Substitutions in a minibinder against a dinitrogenase iron-molybdenum cofactor biosynthesis protein

The starting design is a helical minibinder of 67 residues that lays its first helix against the target, a dinitrogenase iron-molybdenum cofactor biosynthesis protein. All structures and binding outcomes described here are computed, not measured.

Target sequence: MKICVTATGPGLEAPADPRFGRCAYFVIVDVDTMVAESISNSSASAASGAGIQAAQTIANAGAAALITGNIGPNAAETLKAAGVKVYLASGGTVREAVERFKKGELTETSSASVQPHSGMGRGGGRGGGRGGGRGQGGQNR

Starting design: PPPFTDRQLRILYAINRIFVRESGVDRDPAVLLAEMMAEFERRYRAGAYGSQDDAIRWMKELLAARQ

In silico complex, binder last:
């Protein structure tokens, strides 16, 4: 399993970078072997779309999870589409972030922070039929 | 043969949905993606090698040309 940590430099001993789209490096770590691949973030100075481009980079590198300090809504949507789980953490080194992830000490940013719906405020005809399977229970014990 | 995995295609679709939403164009993002992938395949066969970044750049160019 590979995970990504946003960092200020390459390798496991680099400080974690709290920014996702504008961090200096993505460090891709195989959590089973602790072998790391470091990718310079070429989109860090982009005028726009840095978070989306960052999401593409780490997904293409094979990351199943991301550890970062913060993430924008477009980047989060893109990572969700890619099936990449996002965990929030701050401080320490890449190695320390990976170790906390392996111990289950990090909090996943789940769909609980889903952005407002894109124009769907109407209750479209939700399946109007309901199973009325109430009734004959096993009353006998 | 298509140069993109299923995961890459899901990412391109998400990017296309975001673009349509933010620009306000009255286009179906799935139809736009299909059109862009057809044009990308044509260019790929003509010797224009692409990464996913190239496909997104071409996606933006095609959307601009079709407006």
């Amino acid at each position: 399993m590979k995970i990504c940590v946003t960092a200020t430099g390459p390798g496991l001993e680099a400080p974690a970078d709290p920014r996702f789209g504008r961090c200096a490096y993505f460090v891709i770590v195989d959590v089973d072997t602790m072998v790391a691949e470091s990718i310079s973030n070429s989109s860090a100075s982009a005028a726009s779309g840095a978070g989306i481009q960052a999401a593409q980079t780490i997904a293409n590198a094979g990351a199943a999870a991301l550890i970062t300090g913060n993430i924008g809504p477009n980047a989060a949507e893109t990572l969700k589409a890619a099936g990449v789980k996002v965990y929030l953490a701050s401080g320490g080194t890449v190695r320390e972030a990976v170790e906390r992830f392996k111990k289950g000490e990090l909090t996943e940013t789940s769909s609980a922070s889903v952005q407002p719906h894109s124009g769907m405020g109407r209750g479209g005809g939700r399946g109007g039929g309901r199973g009325g399977g109430r009734g004959q229970g096993g009353q006998n014990r | 043969p298509p140069p993109f995995t299923d995961r890459q295609l899901r990412i391109l679709y998400a990017i296309n949905r975001i673009f349509v939403r933010e620009s306000g164009v009255d286009r179906d993002p799935a139809v736009l993606l299909a059109e862009m992938m057809a044009e990308f395949e044509r260019r790929y066969r003509a010797g224009a090698y692409g990464s996913q970044d190239d496909a997104i750049r071409w996606m933006k160019e095609l959307l601009a040309a079709r407006q």

Along binder helix 1, Arg7 and Arg10 hydrogen-bond to the target backbone, while Ile11, Ile15 and Ile18 cover a surface formed by target Ile52, Gln56, Asn74, Glu77 and Ala82. Binder Arg21 forms a salt bridge with target Glu77, and binder Glu22 hydrogen-bonds to target Asn74. From helix 3, binder Gln52 and Asp53 hydrogen-bond to target Asn60 and Gln56, respectively. Each trial modifies the best design so far, called the reference, and is compared with it.

1. Arg21→Glu, within the binding region of the binder, is predicted to disfavor binding. The reference arginine on helix 1 pairs with target Glu77, whereas the variant cannot be placed reliably on the target. Reversing the charge probably turns an attraction into a repulsion between carboxylates. The starting design remains the reference.

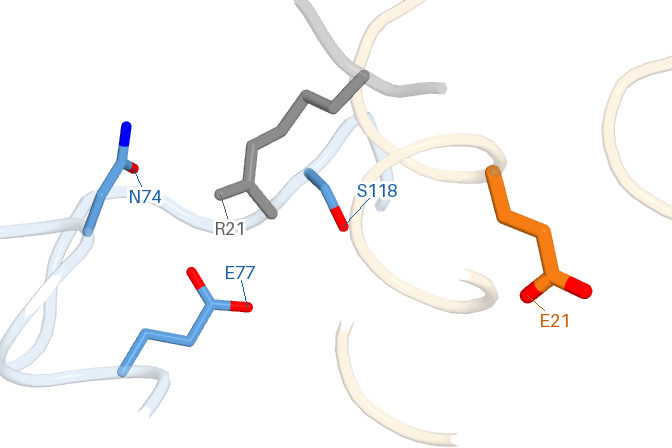
Arg21→Glu near target Asn74, Glu77 and Ser118, with the old side chain in gray, the new one in orange and target residues in blue. These views use one predicted model apiece and draw its polar contacts as dashes; the description keeps to bonds found in a majority of the models.

2. In a word, the predicted effect of Gln52→His is neutral. The glutamine on binder helix 3 hydrogen-bonds to target Asn60, and histidine makes no lasting contact in its place. That bond therefore seems to contribute little in this design. The substitution is not retained.

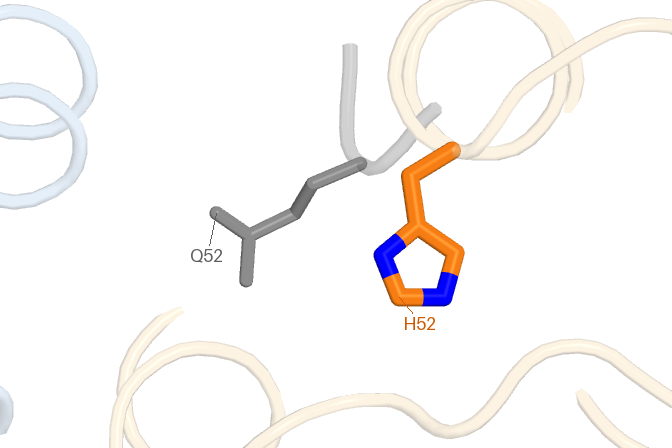
Gln52→His, with no target residue close enough to be drawn.

3. The modeled complex suggests that Arg10→Gly loosens binding relative to the reference. Binder Arg10 hydrogen-bonds to the backbone of target Ala81, and with glycine the binding mode becomes uncertain. Glycine has no side chain to donate that bond, and its flexibility may also weaken helix 1. Arg10 stays.

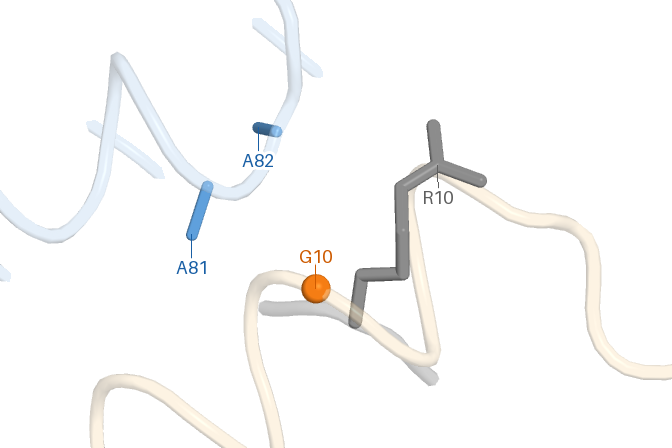
Arg10→Gly beside target Ala81 and Ala82.

4. Together, Ile15→Tyr, Gln52→Asn and Ile56→Tyr appear to impair predicted binding severely. In the reference, binder Ile15 rests against target Ile52 and Gln56, binder Gln52 bonds to target Asn60, and binder Ile56 grazes target Gln56. No dependable arrangement emerges for the variant. The aromatic rings may crowd the interface, but no single substitution can be blamed, and all are discarded.

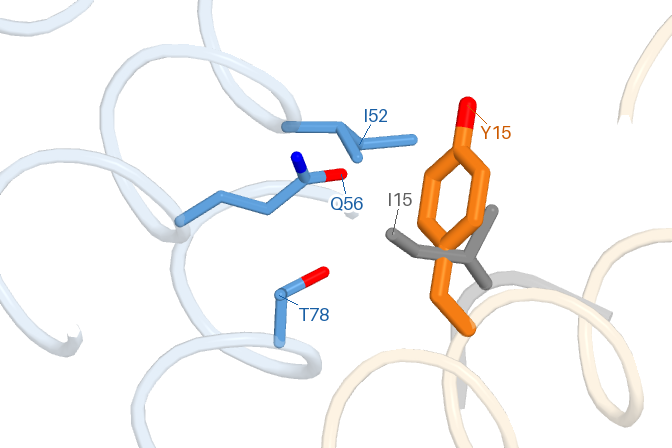
Ile15→Tyr with target Ile52, Gln56 and Thr78.

5. With Arg10→Asp, Ile11→Pro and Glu22→Pro, the binder is expected to hold the target far less firmly. The original residues engage, in order, the target's Ala81 backbone, its Gln56 and Ala82, and its Asn74; the variant has no well-defined placement. Proline lacks the amide hydrogen that a helix needs and may distort helix 1, while aspartate cannot replace arginine as a hydrogen-bond donor. The reference is unchanged.

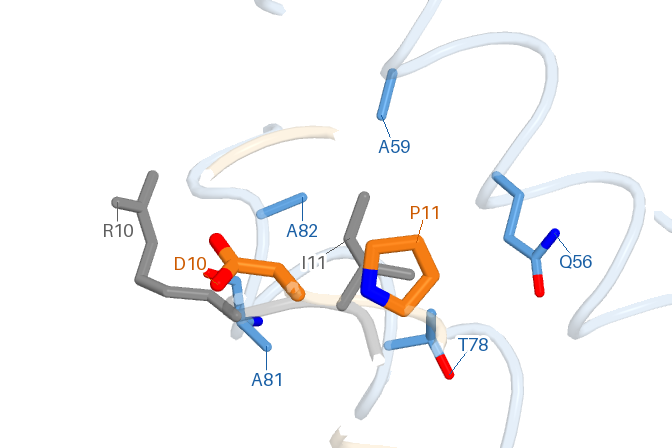
Arg10→Asp and Ile11→Pro with target Gln56, Ala59, Thr78, Ala81 and Ala82.

6. Ile56→Leu registers as essentially no change from the reference in computed binding. The isoleucine on binder helix 3 only brushes target Gln56, and leucine keeps no consistent contact. Exchanging similar hydrophobic residues at the edge of the site plausibly matters little. Leucine is not adopted.

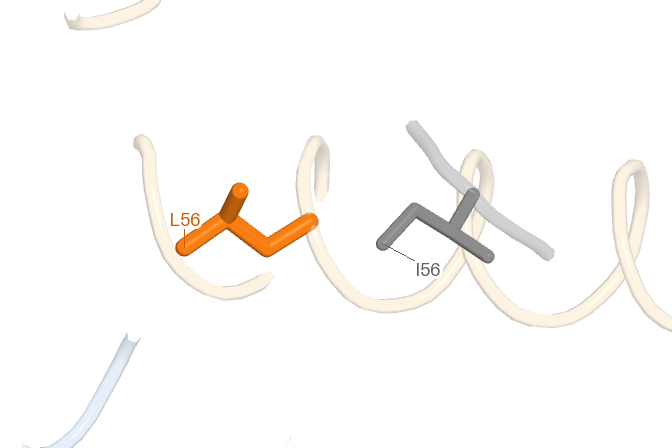
Ile56→Leu, with no target residue near enough to show.

7. The combination of Ile11→Met, Gln52→Glu and Ile56→Met is predicted to favor binding. Binder Met11 keeps the isoleucine's contacts with target Gln56 and Ala82 and adds target Ala59 and Thr78, and binder Ile15 now also meets that threonine. On helix 3, Glu52 loses the glutamine's bond to target Asn60, which binder Met56 just reaches. The longer, flexible side chain at position 11 may fill the surface better, although its contribution is not isolated. All three substitutions enter the reference.

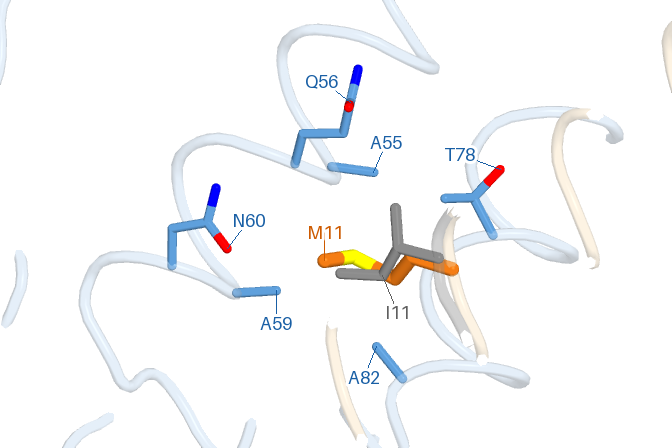
Ile11→Met among target Ala55, Gln56, Ala59, Asn60, Thr78 and Ala82.

8. Summed up briefly, the prediction for Arg7→Thr, Met11→Phe and Arg21→Tyr is much worse. In the reference, binder Arg7 bonds to the backbone of target Ala59, Ala63 and Ala82, binder Met11 nestles alongside, and binder Arg21 pairs with target Glu77. The variant's position is unresolved. Threonine is probably too short, phenylalanine may be too bulky, and tyrosine lacks the charge, but these effects cannot be separated. None is kept.

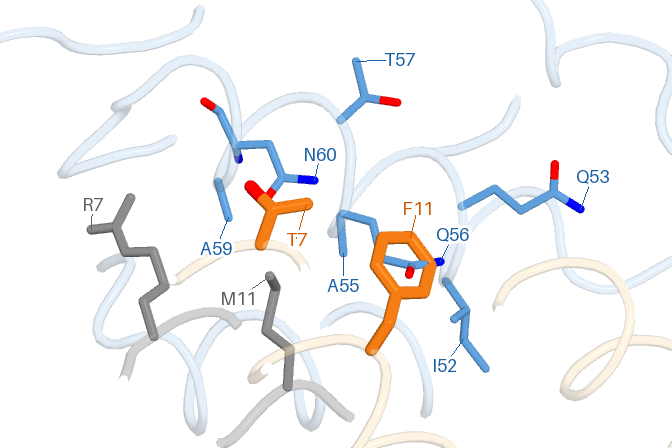
Met11→Phe and Arg7→Thr with target residues including Ile52, Ala55, Gln56, Ala59 and Asn60.

9. Modeling suggests that Arg21→Met greatly loosens binding. Methionine cannot form the arginine's salt bridge with target Glu77, and the binder no longer settles into a trustworthy orientation. Since both an acidic residue and a long neutral one fare poorly here, the positive charge is probably what matters. Arg21 stays.

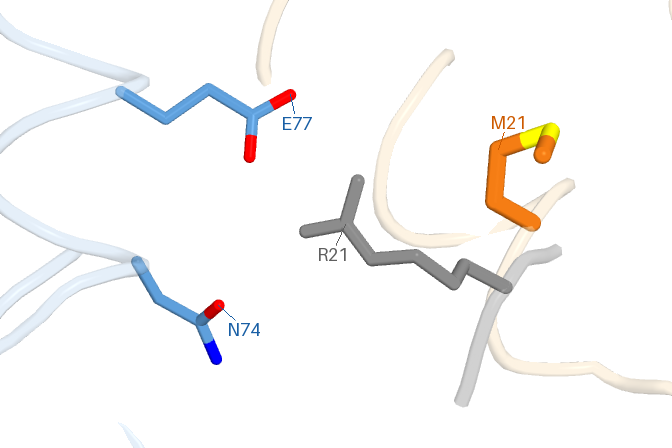
Arg21→Met near target Asn74 and Glu77.

10. Met37→Asn appears to improve predicted binding substantially. The position lies on binder helix 2, and neither residue has a persistent contact with the target. New hydrogen bonds form elsewhere, from binder Gln8 to target Asn60 and from binder Glu52 to target Gln56 and Asn60. A subtle adjustment of the helical bundle could bring these polar groups into register, though the contacts do not show how. This variant becomes the reference.

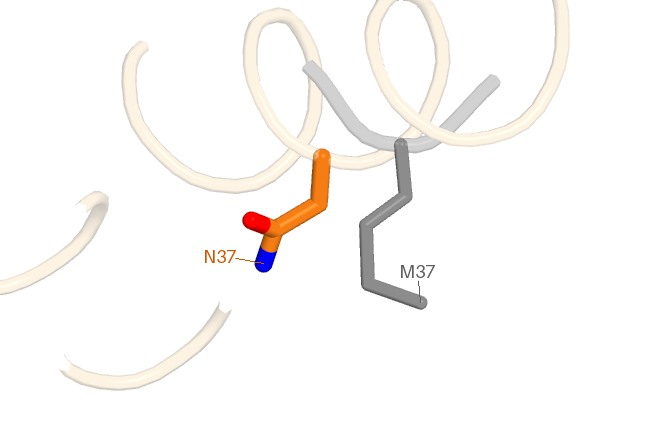
Met37→Asn, with no target residue close enough to be drawn.

11. With Leu12→Asn, the modeled binder holds the target much less firmly. The leucine on helix 1 makes only glancing contact with target Gln56, and asparagine makes none that lasts. The binder shifts, its Arg21 gaining a hydrogen bond to target Asn74 as its Glu52 loses the one to target Gln56. Leucine may supply hydrophobic support that keeps the binding helices aligned, and it is retained.

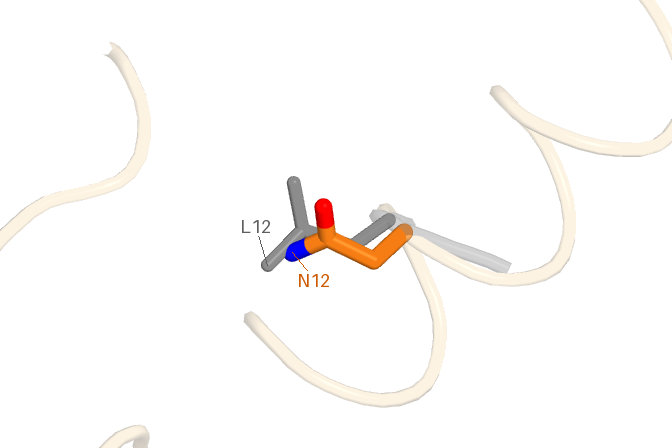
Leu12→Asn, with no target residue near enough to show.

12. The set Leu12→Ile, Phe19→Asp and Glu52→Arg registers as a large regression in computed binding. Binder positions 12 and 19 lose their light contacts with target Gln56 and Ile52, respectively. Binder Arg52 merely skims target Asn60, where glutamate bonds to both that residue and target Gln56. The lost bonds, or a charge replacing an aromatic ring near the hydrophobic face, could be responsible. The reference stands.

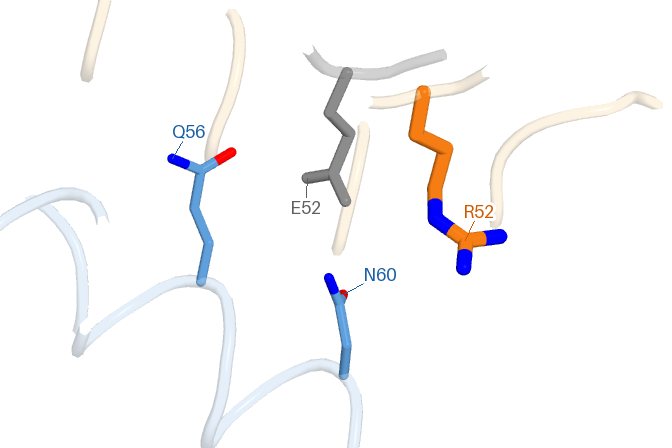
Glu52→Arg beside target Gln56 and Asn60.

13. Phe19→Tyr, Glu52→Leu and Met56→Thr, within the binding region, are together predicted to disfavor binding strongly. Binder Tyr19 grazes target Ile52 as phenylalanine does, and binder Thr56 trades methionine's faint contacts for a hydrogen bond to target Gln56. Binder Leu52, however, cannot make the glutamate's bonds to target Gln56 and Asn60. This loss is shared with trial 12 and is a plausible cause, though neither trial isolates it. The set is discarded.

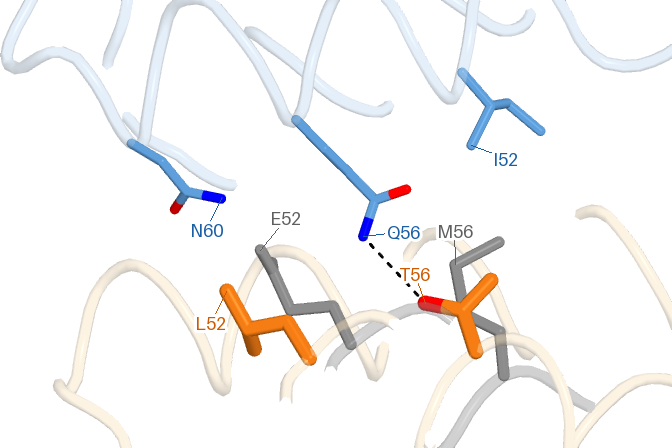
Glu52→Leu and Met56→Thr with target Ile52, Gln56 and Asn60.

14. In a word, the prediction for Leu62→Phe is better. Neither side chain at this position on binder helix 3 engages the target steadily, so the contacts do not explain the gain. The larger ring might improve packing within the binder, but this is conjecture. Phe62 is carried forward.

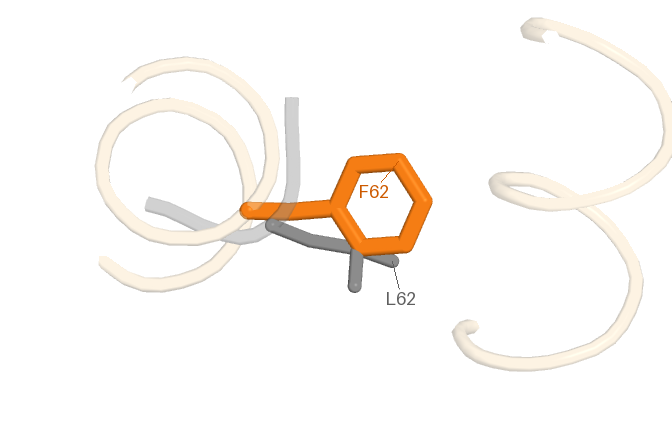
Leu62→Phe, with no target residue close enough to be drawn.

15. The modeled complex suggests that Met11→Ser loosens binding. Binder Met11 lies closely against target Gln56, Ala59, Thr78 and Ala82, whereas serine has only marginal contact with target Thr78, Ala81 and Ala82. A small polar side chain probably leaves this largely nonpolar patch underfilled. Met11 stays.

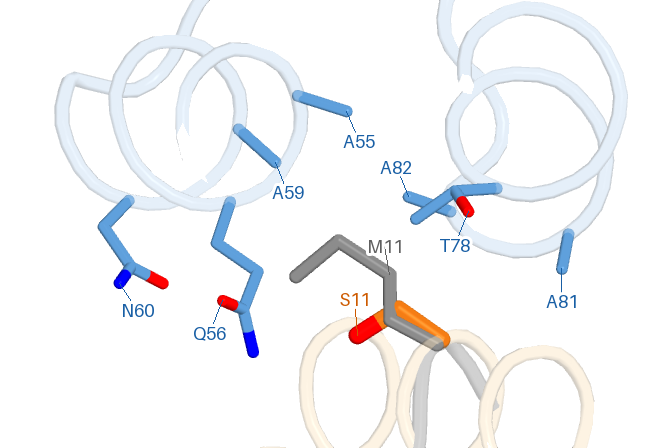
Met11→Ser among target residues including Gln56, Ala59, Thr78, Ala81 and Ala82.

16. Arg17→Lys appears to have no appreciable effect on predicted binding. In the reference, Arg17 on binder helix 1 forms a salt bridge with target Glu77, which lysine only just reaches. The retained positive charge may suffice, particularly with binder Arg21 available to the same glutamate. The reference keeps Arg17.

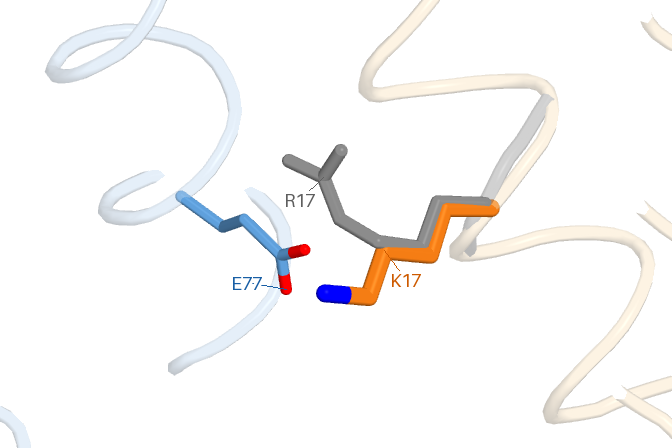
Arg17→Lys beside target Glu77.

17. With Met11→Thr, the binder is expected to hold the target far less firmly. Methionine's close packing gives way to slight contacts with target Gln56, Thr78, Ala81 and Ala82, and binder Arg10 no longer rests against target Ala81. Like serine, threonine seems too short and polar for the patch, and its β-branch may also disturb the neighboring arginine. Branching alone is an unlikely explanation, since isoleucine packs here in the starting design. Methionine is retained.

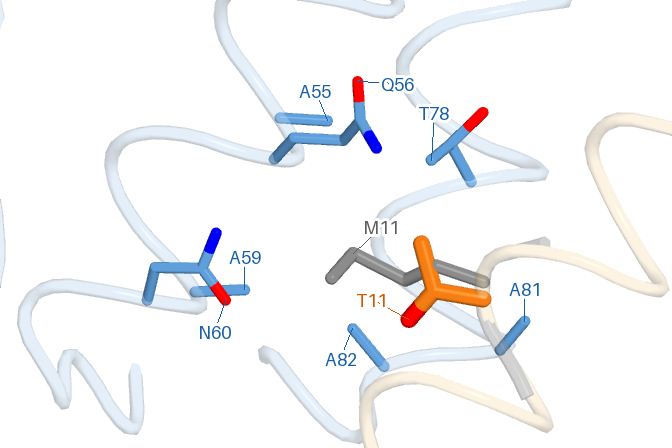
Met11→Thr among target residues including Gln56, Ala59, Thr78, Ala81 and Ala82.

The best design overall is that of trial 14, which carries Ile11→Met, Met37→Asn, Gln52→Glu, Ile56→Met and Leu62→Phe. It is predicted to bind far better than the starting design, and its interface is modeled with confidence.

Final design: PPPFTDRQLRMLYAINRIFVRESGVDRDPAVLLAEMNAEFERRYRAGAYGSEDDAMRWMKEFLAARQ

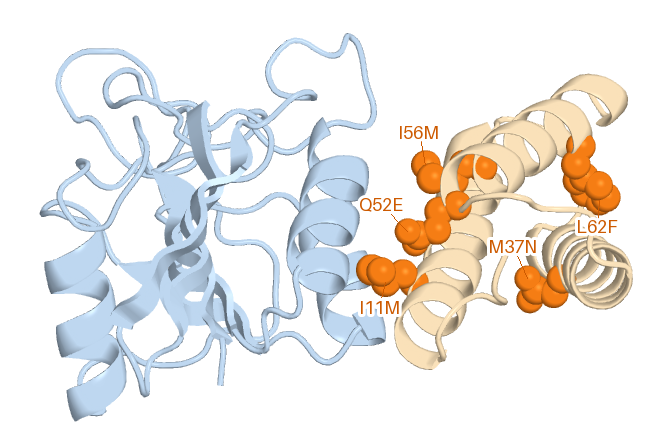
The whole final complex, with the target in pale blue, the binder in pale orange and the side chains that differ from the start as orange spheres.

Against this target, the predictions favor a helix with a hydrophobic center and polar anchors at both ends. The center comprises binder Met11, Ile15 and Ile18, with position 11 best served by a long, flexible, nonpolar side chain spanning target Gln56, Ala59, Thr78 and Ala82. At one end, binder Arg7 and Arg10 donate hydrogen bonds to the target backbone. At the other, binder Glu22 bonds to target Asn74 and binder Arg21 supplies a positive charge for target Glu77, supported by arginine or lysine at position 17. Binder Gln8 and Glu52 add hydrogen bonds to the target's Gln56 and Asn60 region, and binder Asn37 and Phe62 are favored despite lying outside the interface.

The predictions disfavor removing the positive charge at binder position 21, placing glycine at 10, using small polar residues at 11, or replacing Leu12 with asparagine. Prolines in helix 1, aromatic residues at 11 or 15, and the loss of Glu52 also look unfavorable, although that evidence comes only from combined substitutions.